Engineer: The target is an anti-sigma B factor antagonist from Gammaproteobacteria: MNEINNDREVMSFEGDMTIYTAESIKQDLFSEISKKKHIDVDLSDVSEFDTAGFQALIFGKKYASDSGIELRICGASEAVSEVFQLYGMSDVLESHHES

The starting nanobody, numbered sequentially along its chain, is: QVQLQESGGGLVQAGGSLRLSCAASGTSGIILIMGWYRQAPGKEREFVATINIFGRTKYADSVKGRFTISRDNAKNTVYLQMNSLKPEDTAVYYCAVDTFDEESEEIVPGYWGQGTQVTVSS

Predicted complex (target, then binder):
């Protein structure tokens, strides 16, 4: 009954993912995950990104995992990339090449 | 505090396979990175493999192609599938995790398990 849809949904964010918006962003991620579709998160248009934004993504990933939903990051601005680099996780933003 | 319980070690003949598991428990923050390290007698502990919460992996050159790291984020459990084992893979294998602590906003490195012995006979 709870079959996961193999179609993927793209969630695009723009503007600020910071302490001022992070809770709203987290709730949007949780809501979308509850629809039981795998999610690609596009952060290419995010202009401001801080530790709270990073935390929202990490909570979203954990919630997705707990729900059997794959969450991937499919695009990132320089602002996002700099914070991922700070946490040693730049490889998350690199394109996959799987054989 | 994160508590790590390793399992799956043992004695196996060269060319054989083993699967190590490490379950993390506790109430600290989200586990960002899980990994395996090993220490053979008389040698320094060396990196084997890591996997982050998004599934990206890194491997030591000596195990690439033979070992596969994976994790189950919902269970906070990391696995190491070891194939084509060689006598030089003999070591105590240690699980390690790095967590992200929400309140301090820091990565907290270096929670370690007690180790599990892997012995590969020729």
């Amino acid at each position: 009954m709870n079959e996961i849809n193999n179609d993927r949904e793209v969630m695009s964010f723009e503007g600020d993912m910071t302490i001022y918006t992070a809770e709203s962003i987290k709730q949007d991620l949780f809501s979308e995950i509850s629809k039981k579709k795998h999610i690609d998160v596009d952060l290419s248009d995010v202009s401001e990104f801080d530790t709270a934004g990073f935390q929202a993504l990490i909570f979203g990933k954990k919630y997705a995992s707990d729900s059997g939903i794959e969450l991937r990051i499919c695009g990132a601005s320089e602002a996002v990339s700099e914070v991922f680099q700070l946490y040693g996780m730049s490889d998350v933003l690199e394109s996959h090449h799987e054989s | 505090q994160v508590q790590l319980q390793e399992s799956g070690g043992g004695l196996v003949q060269a060319g054989g396979s083993l699967r190590l598991s490490c379950a993390a428990s506790g109430t600290s923050g989200i586990i960002l990175i899980m990994g395996w390290y090993r220490q053979a007698p008389g040698k320094e502990r060396e990196f084997v493999a890591t996997i982050n919460i998004f599934g990206r992996t890194k491997y030591a050159d000596s195990v690439k192609g033979r070992f596969t790291i994976s994790r189950d984020n919902a269970k906070n459990t990391v696995y190491l599938q070891m194939n084509s084992l060689k006598p030089e893979d003999t070591a105590v294998y240690y699980c390690a995790v790095d967590t992200f602590d929400e309140e301090s906003e820091e990565i907290v490195p270096g929670y370690w398990g007690q180790g599990t012995q892997v012995t590969v006979s020729s």

Analyst: All structures and outcomes here are computed predictions, plausible but unverified by measurement.

Engineer: The first trial is F100S, in the binder's CDR3, where phenylalanine touches target T51, F54, Q55 and Y87. Does it reduce predicted affinity?

Analyst: Yes, predicted affinity drops sharply, and no reliable pose emerges. Serine is probably too small and polar to cover that partly aromatic patch. The starting design remains the template, our best so far.

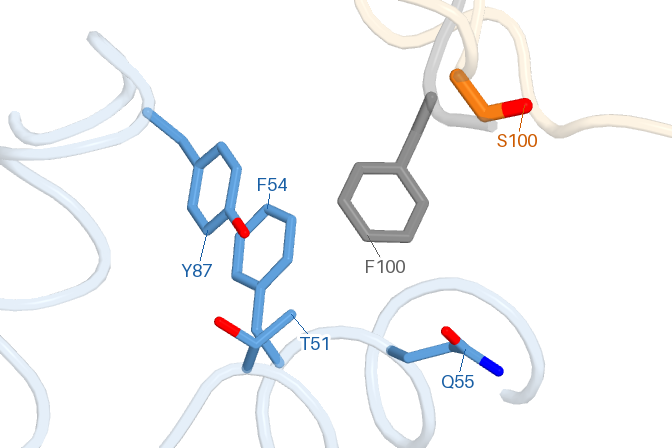
F100S overlaid on the template's pose, with the old side chain gray, the new one orange, and target T51, F54, Q55 and Y87 blue. Here and below, any dashes link polar atoms that lie close in one sampled model; the text counts only contacts that most of the models share.

Engineer: Binder L32 touches target I58 and M89, and binder I53 touches target I58 and K61. Binder R56 hydrogen-bonds to target H96 and the D91 and E94 backbone. Which direction does binding move with L32H/I53R/R56T?

Analyst: Steeply downward, in the prediction, with no dependable pose. Putting polar groups against target I58 and a positive charge near target K61 could both hurt, but their effects can't be separated.

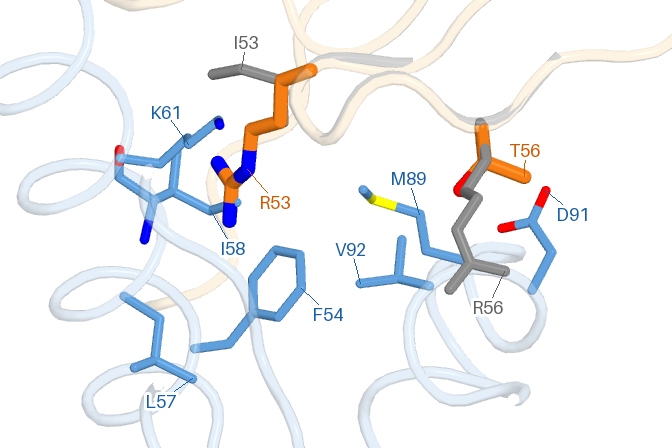
R56T and I53R overlaid on the template's pose, near target I58, K61, D91 and V92.

Engineer: True or false: L32V/F100L, shrinking the side chains beside target M89 and Y87 respectively, would outperform the template.

Analyst: False, the two are predicted to roughly tie, so the template stays. Valine keeps target I58 and M89, while leucine meets target Q55 and I58. Binder K58 gains a hydrogen bond to target G88's backbone, while bonds to target S65 and Q55 disappear. Staying hydrophobic may make this pair tolerable.

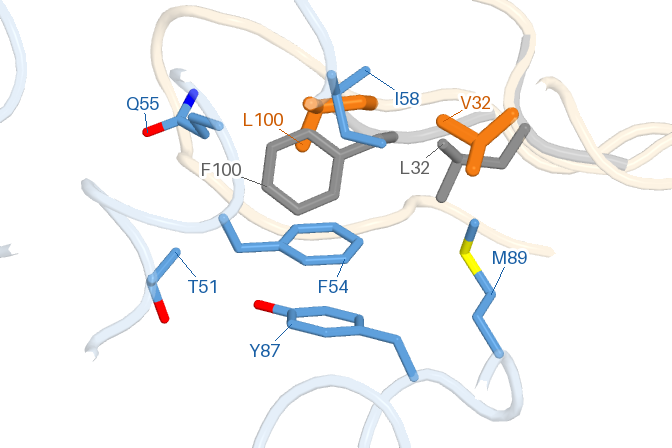
F100L and L32V with target Q55, I58, Y87 and M89.

Engineer: The binder's own F54, in CDR2, sits among target I58, K61, I73, M89 and V92. Does F54Y render the binder less effective?

Analyst: Yes, far less effective by prediction, with no convincing placement. Tyrosine adds only a hydroxyl, so this largely hydrophobic pocket probably lacks the room or a polar partner for it.

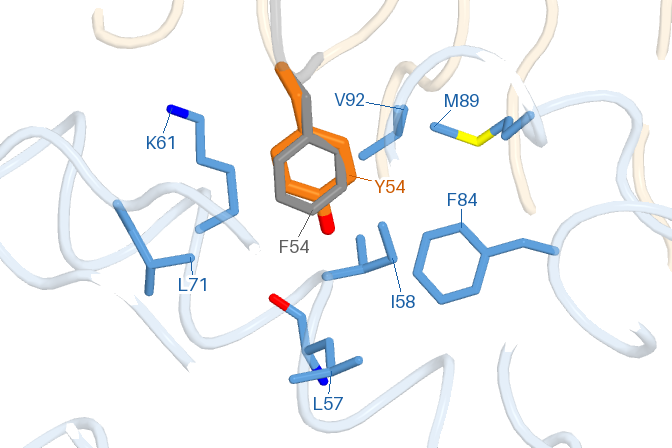
F54Y overlaid on the template's pose, among target I58, K61, M89 and V92.

Engineer: F54Q/F100S replaces both the ring in that pocket and the ring against target Y87. Does it reduce affinity?

Analyst: Yes, modelled affinity falls greatly, and the pose is uncertain. Two hydrophobic anchors are presumably lost, though F100S alone is so damaging that glutamine's share is unknown.

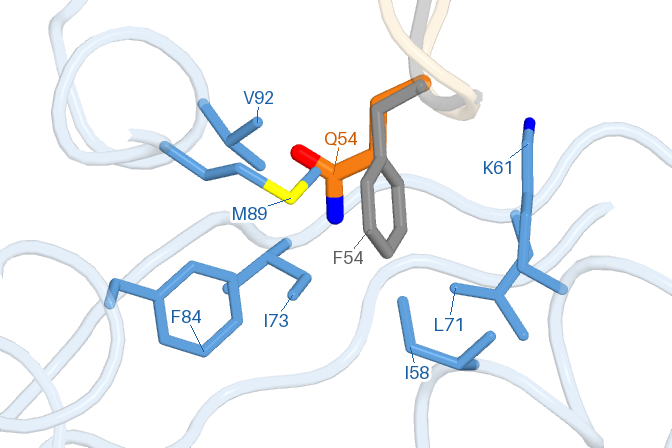
F54Q overlaid on the template's pose, among target I58, I73, M89 and V92.

Engineer: In CDR3, T99 and E103 have no steady target contact, while I107 rests on target Y87. Which way does binding move with T99V/E103R/I107F?

Analyst: Far downward, as computed, with no trustworthy pose. Phenylalanine might crowd target Y87, or the other replacements might disturb the loop.

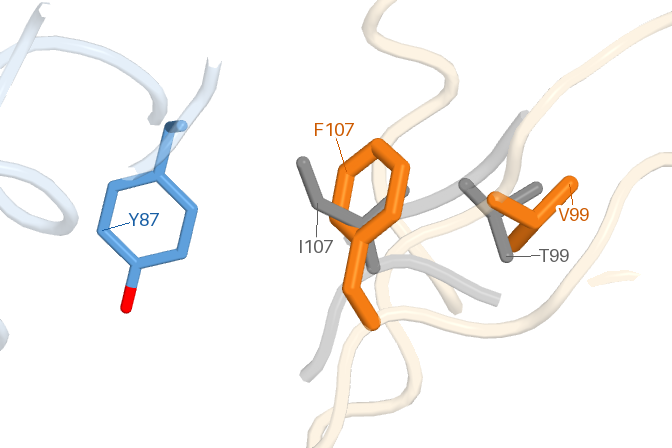
I107F and T99V overlaid on the template's pose, with target Y87.

Engineer: Binder E105 touches target T51, and its backbone hydrogen-bonds to target Y87. True or false: E105R would outperform the template.

Analyst: True, it is predicted to bind better and becomes the template. Arginine keeps those contacts and also reaches target A52 and Q55, while binder E102 now bonds to Q55 through its backbone instead of its side chain. The longer reach probably helps, as may removing a negative charge from an acidic loop.

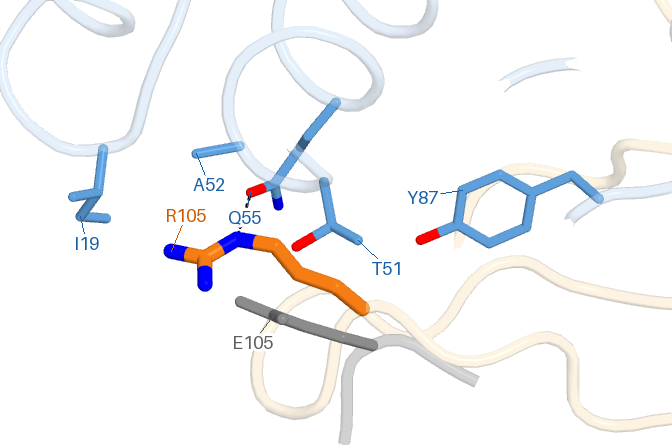
E105R with target T51, A52, Q55 and Y87.

Engineer: Binder L32 now touches target I58, and binder R56 lies along target D91, V92 and H96. Does L32W/R56Y make the binder less effective?

Analyst: Yes, predicted binding is much weaker, and no clear pose forms. Tryptophan may be too bulky beside target I58, although tyrosine could also contribute.

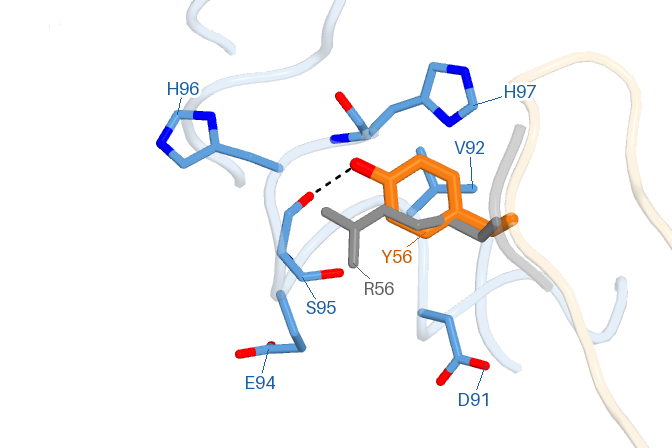
R56Y with target D91, V92, E94 and H96.

Engineer: N52, in CDR2, touches target M89 and hydrogen-bonds to target D91. Does N52M reduce affinity?

Analyst: Yes, a large decrease is expected, with no reliable pose. Methionine can't donate that hydrogen bond, and its extra length may fit poorly beside the pocket.

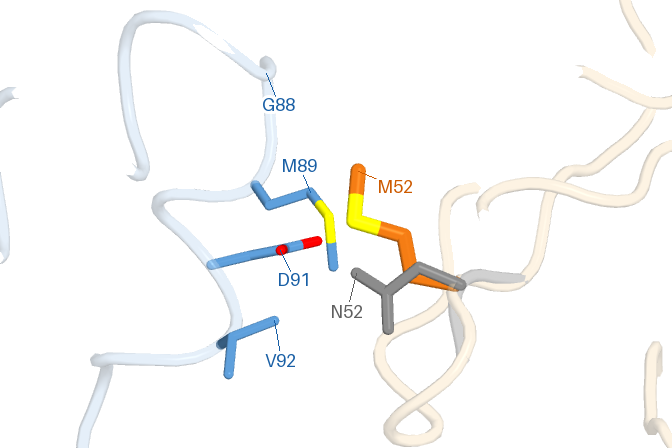
N52M overlaid on the template's pose, near target G88, M89, D91 and V92.

Engineer: Binder F100 currently contacts target F54, Q55 and Y87. Which direction does binding move with F100I?

Analyst: Sharply downward, in the prediction, leaving the placement unresolved. Since leucine is tolerated here alongside L32V, shape seems to matter as well as hydrophobicity. Isoleucine's branch next to the backbone may be awkward.

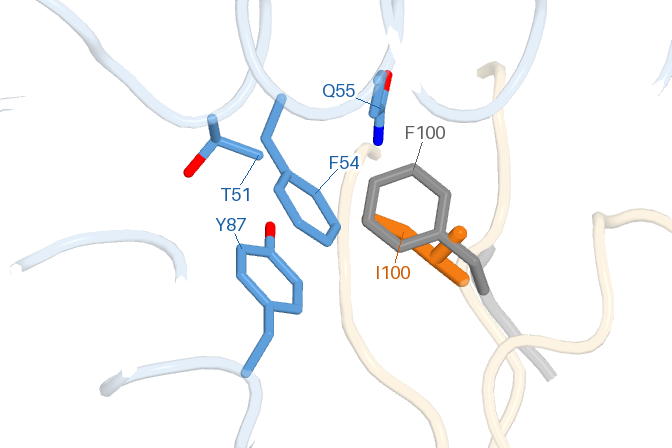
F100I with target T51, F54, Q55 and Y87.

Engineer: Binder L32 contacts target I58, while binder E102 touches target F59 and bonds through its backbone to target Q55. True or false: L32I/E102T would outperform the template.

Analyst: True, computed binding improves, and both replacements join the template. Isoleucine touches target F54, I58 and M89. Threonine keeps target F59 without the Q55 bond, and binder R56 loses its bond to target H96. Fuller hydrophobic packing may explain the gain, but neither replacement is tested alone.

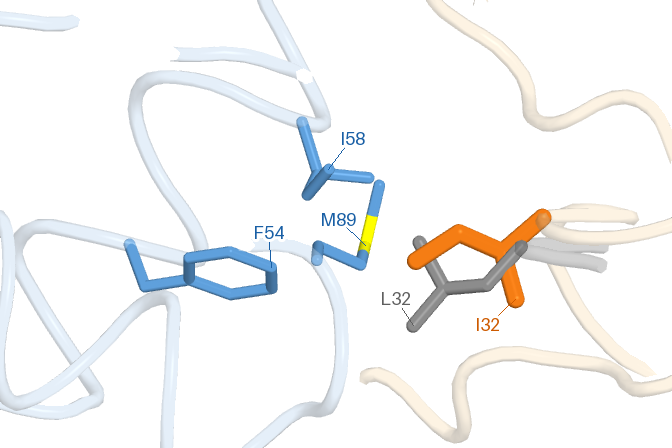
L32I with target F54, I58 and M89.

Engineer: T57 in CDR2 and D98 and T99 in CDR3 make no steady target contact. Does T57A/D98N/T99L render the binder less effective?

Analyst: No, it is predicted to be more effective, and this becomes the template. The new residues make no steady contact either, so the contacts don't explain the improvement.

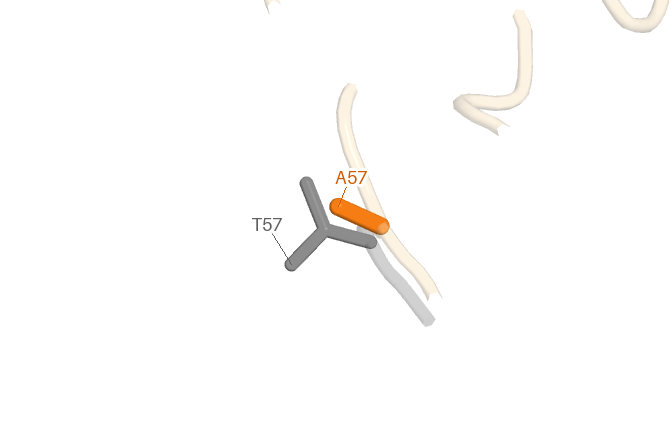
T57A, with no target residue close enough to be drawn.

Engineer: Binder R105 lies against target T51, A52 and Q55, and now hydrogen-bonds to T51 too. Does R105G reduce affinity?

Analyst: Yes, predicted affinity decreases. Only the backbone bond to target Y87 survives, suggesting that the arginine side chain makes a contribution of its own.

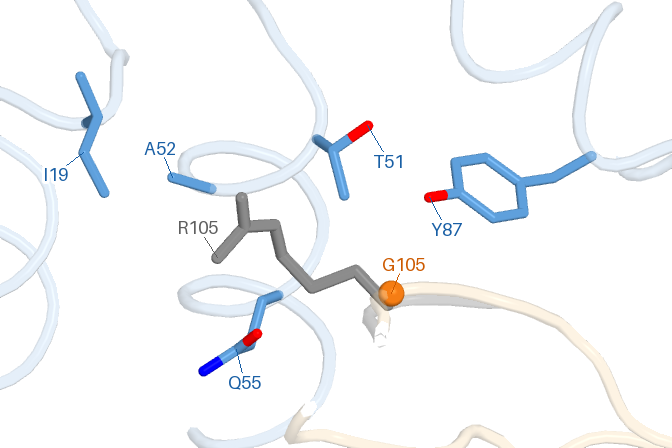
R105G with target T51, A52, Q55 and Y87.

Engineer: R105W/I107V changes that same arginine and the isoleucine against target Y87. Which way does binding move?

Analyst: Far downward, as modelled. Tryptophan touches target I19, T51, A52 and Q55, and valine keeps target Y87. However, both hydrogen bonds from position 105 vanish, and binder I32 loses target F54. Broader coverage apparently can't compensate, though valine may share the blame.

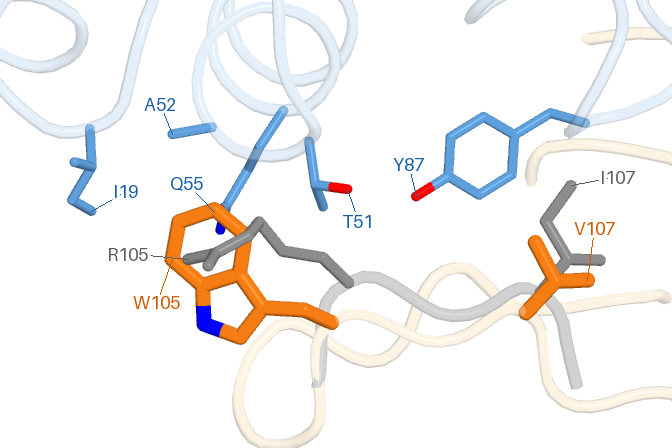
R105W and I107V with target I19, T51, A52, Q55 and Y87.

Engineer: Binder I53 touches target K61, binder K58 grazes target G88 and D91, and binder R105 spans target T51, A52 and Q55. True or false: I53L/K58N/R105E would outperform the template.

Analyst: False, it is expected to underperform badly. Leucine adds target I58 and asparagine bonds to target D91, but glutamate retains only a contact with target T51, and binder I32 loses target F54 and I58. Undoing the favorable E105R probably accounts for part of the loss.

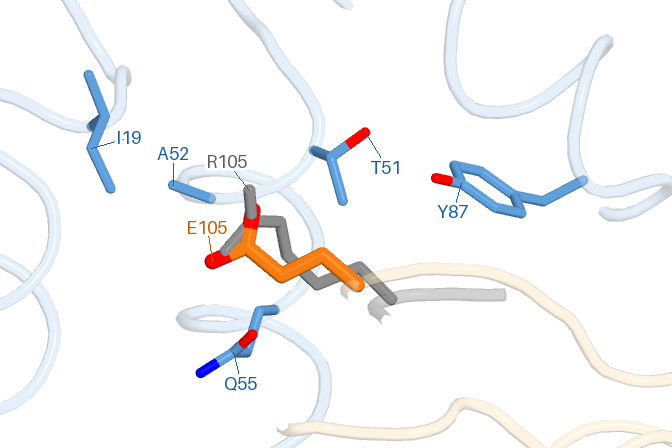
R105E with target T51, A52, Q55 and Y87.

Engineer: I30, in CDR1, touches target I58, F59 and K62. Does I30W/F54L/F100E, which also replaces the rings in the pocket and against target Y87, leave the binder less effective?

Analyst: Yes, far less effective in the prediction, with no settled pose. A charge against the aromatic patch, a less filled pocket and extra bulk in CDR1 are all possible causes.

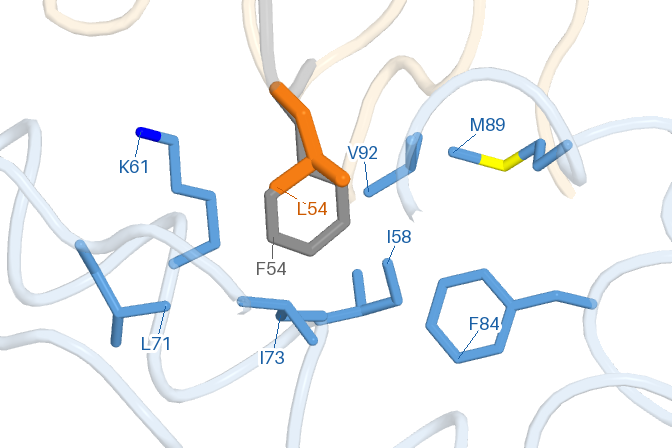
F54L overlaid on the template's pose, among target I58, I73, M89 and V92.

Engineer: Binder R56 bonds to the backbone of target D91 and E94, and touches target D91, V92 and H96. Does R56G reduce affinity?

Analyst: No, predicted affinity seems steady, and the template keeps arginine. Glycine only brushes target D91 and V92. Binder F54 trades target M89 for L57 and F84, and binder K58 bonds to target G88's backbone, while binder N52 and R105 lose their bonds to target D91 and T51. That rearrangement may offset the missing side chain.

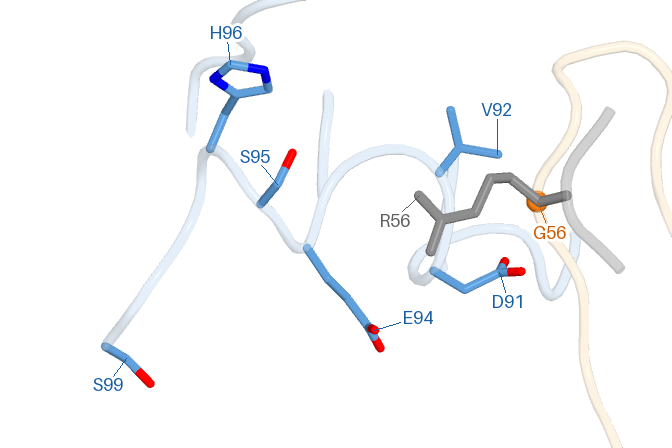
R56G with target D91, V92, E94 and H96.

Engineer: Which direction does binding move with F54L alone, replacing the ring among target I58, K61, I73, M89 and V92?

Analyst: Steeply downward, by prediction, without a dependable pose. Leucine is hydrophobic, but probably can't fill the pocket as the larger, flat ring does.

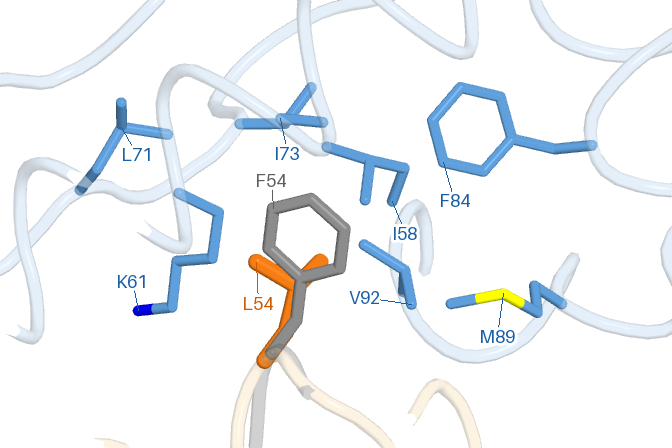
F54L overlaid on the template's pose, among target I58, K61, I73, M89 and V92.

Engineer: Which design is best overall?

Analyst: The template carrying L32I/T57A/D98N/T99L/E102T/E105R has a confidently modelled interface and is predicted to bind far better than the start: QVQLQESGGGLVQAGGSLRLSCAASGTSGIIIIMGWYRQAPGKEREFVATINIFGRAKYADSVKGRFTISRDNAKNTVYLQMNSLKPEDTAVYYCAVNLFDTESREIVPGYWGQGTQVTVSS

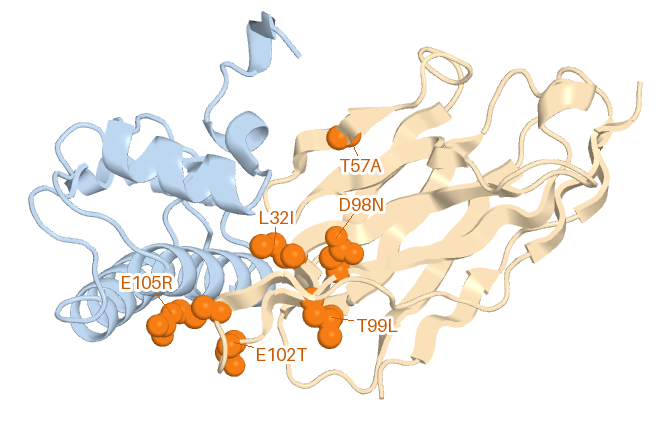
The whole final complex, with the target pale blue, the binder pale orange and side chains that differ from the start as orange spheres.

Engineer: What does this target want from a binder?

Analyst: The predictions favor two hydrophobic anchors. One is phenylalanine at binder position 54, in the pocket around target I58, I73, M89 and V92. The other is phenylalanine at 100, against target F54, Q55 and Y87, with leucine tolerated alongside L32V.

Around them, they favor a modest aliphatic residue at binder position 32, asparagine at 52 beside target D91, and arginine at 105 reaching target T51, A52 and Q55. Binder I30, I53 and I107 supply further packing, though none is tested alone, and R56 seems dispensable despite its contacts. L32I/E102T and T57A/D98N/T99L are supported only as groups.

The predictions argue against tyrosine or leucine at binder position 54, serine or isoleucine at 100, methionine at 52, and glycine or glutamate at 105. Bulky aromatics at 30, 32, 56, 105 and 107 also look risky, although each appears only alongside other replacements.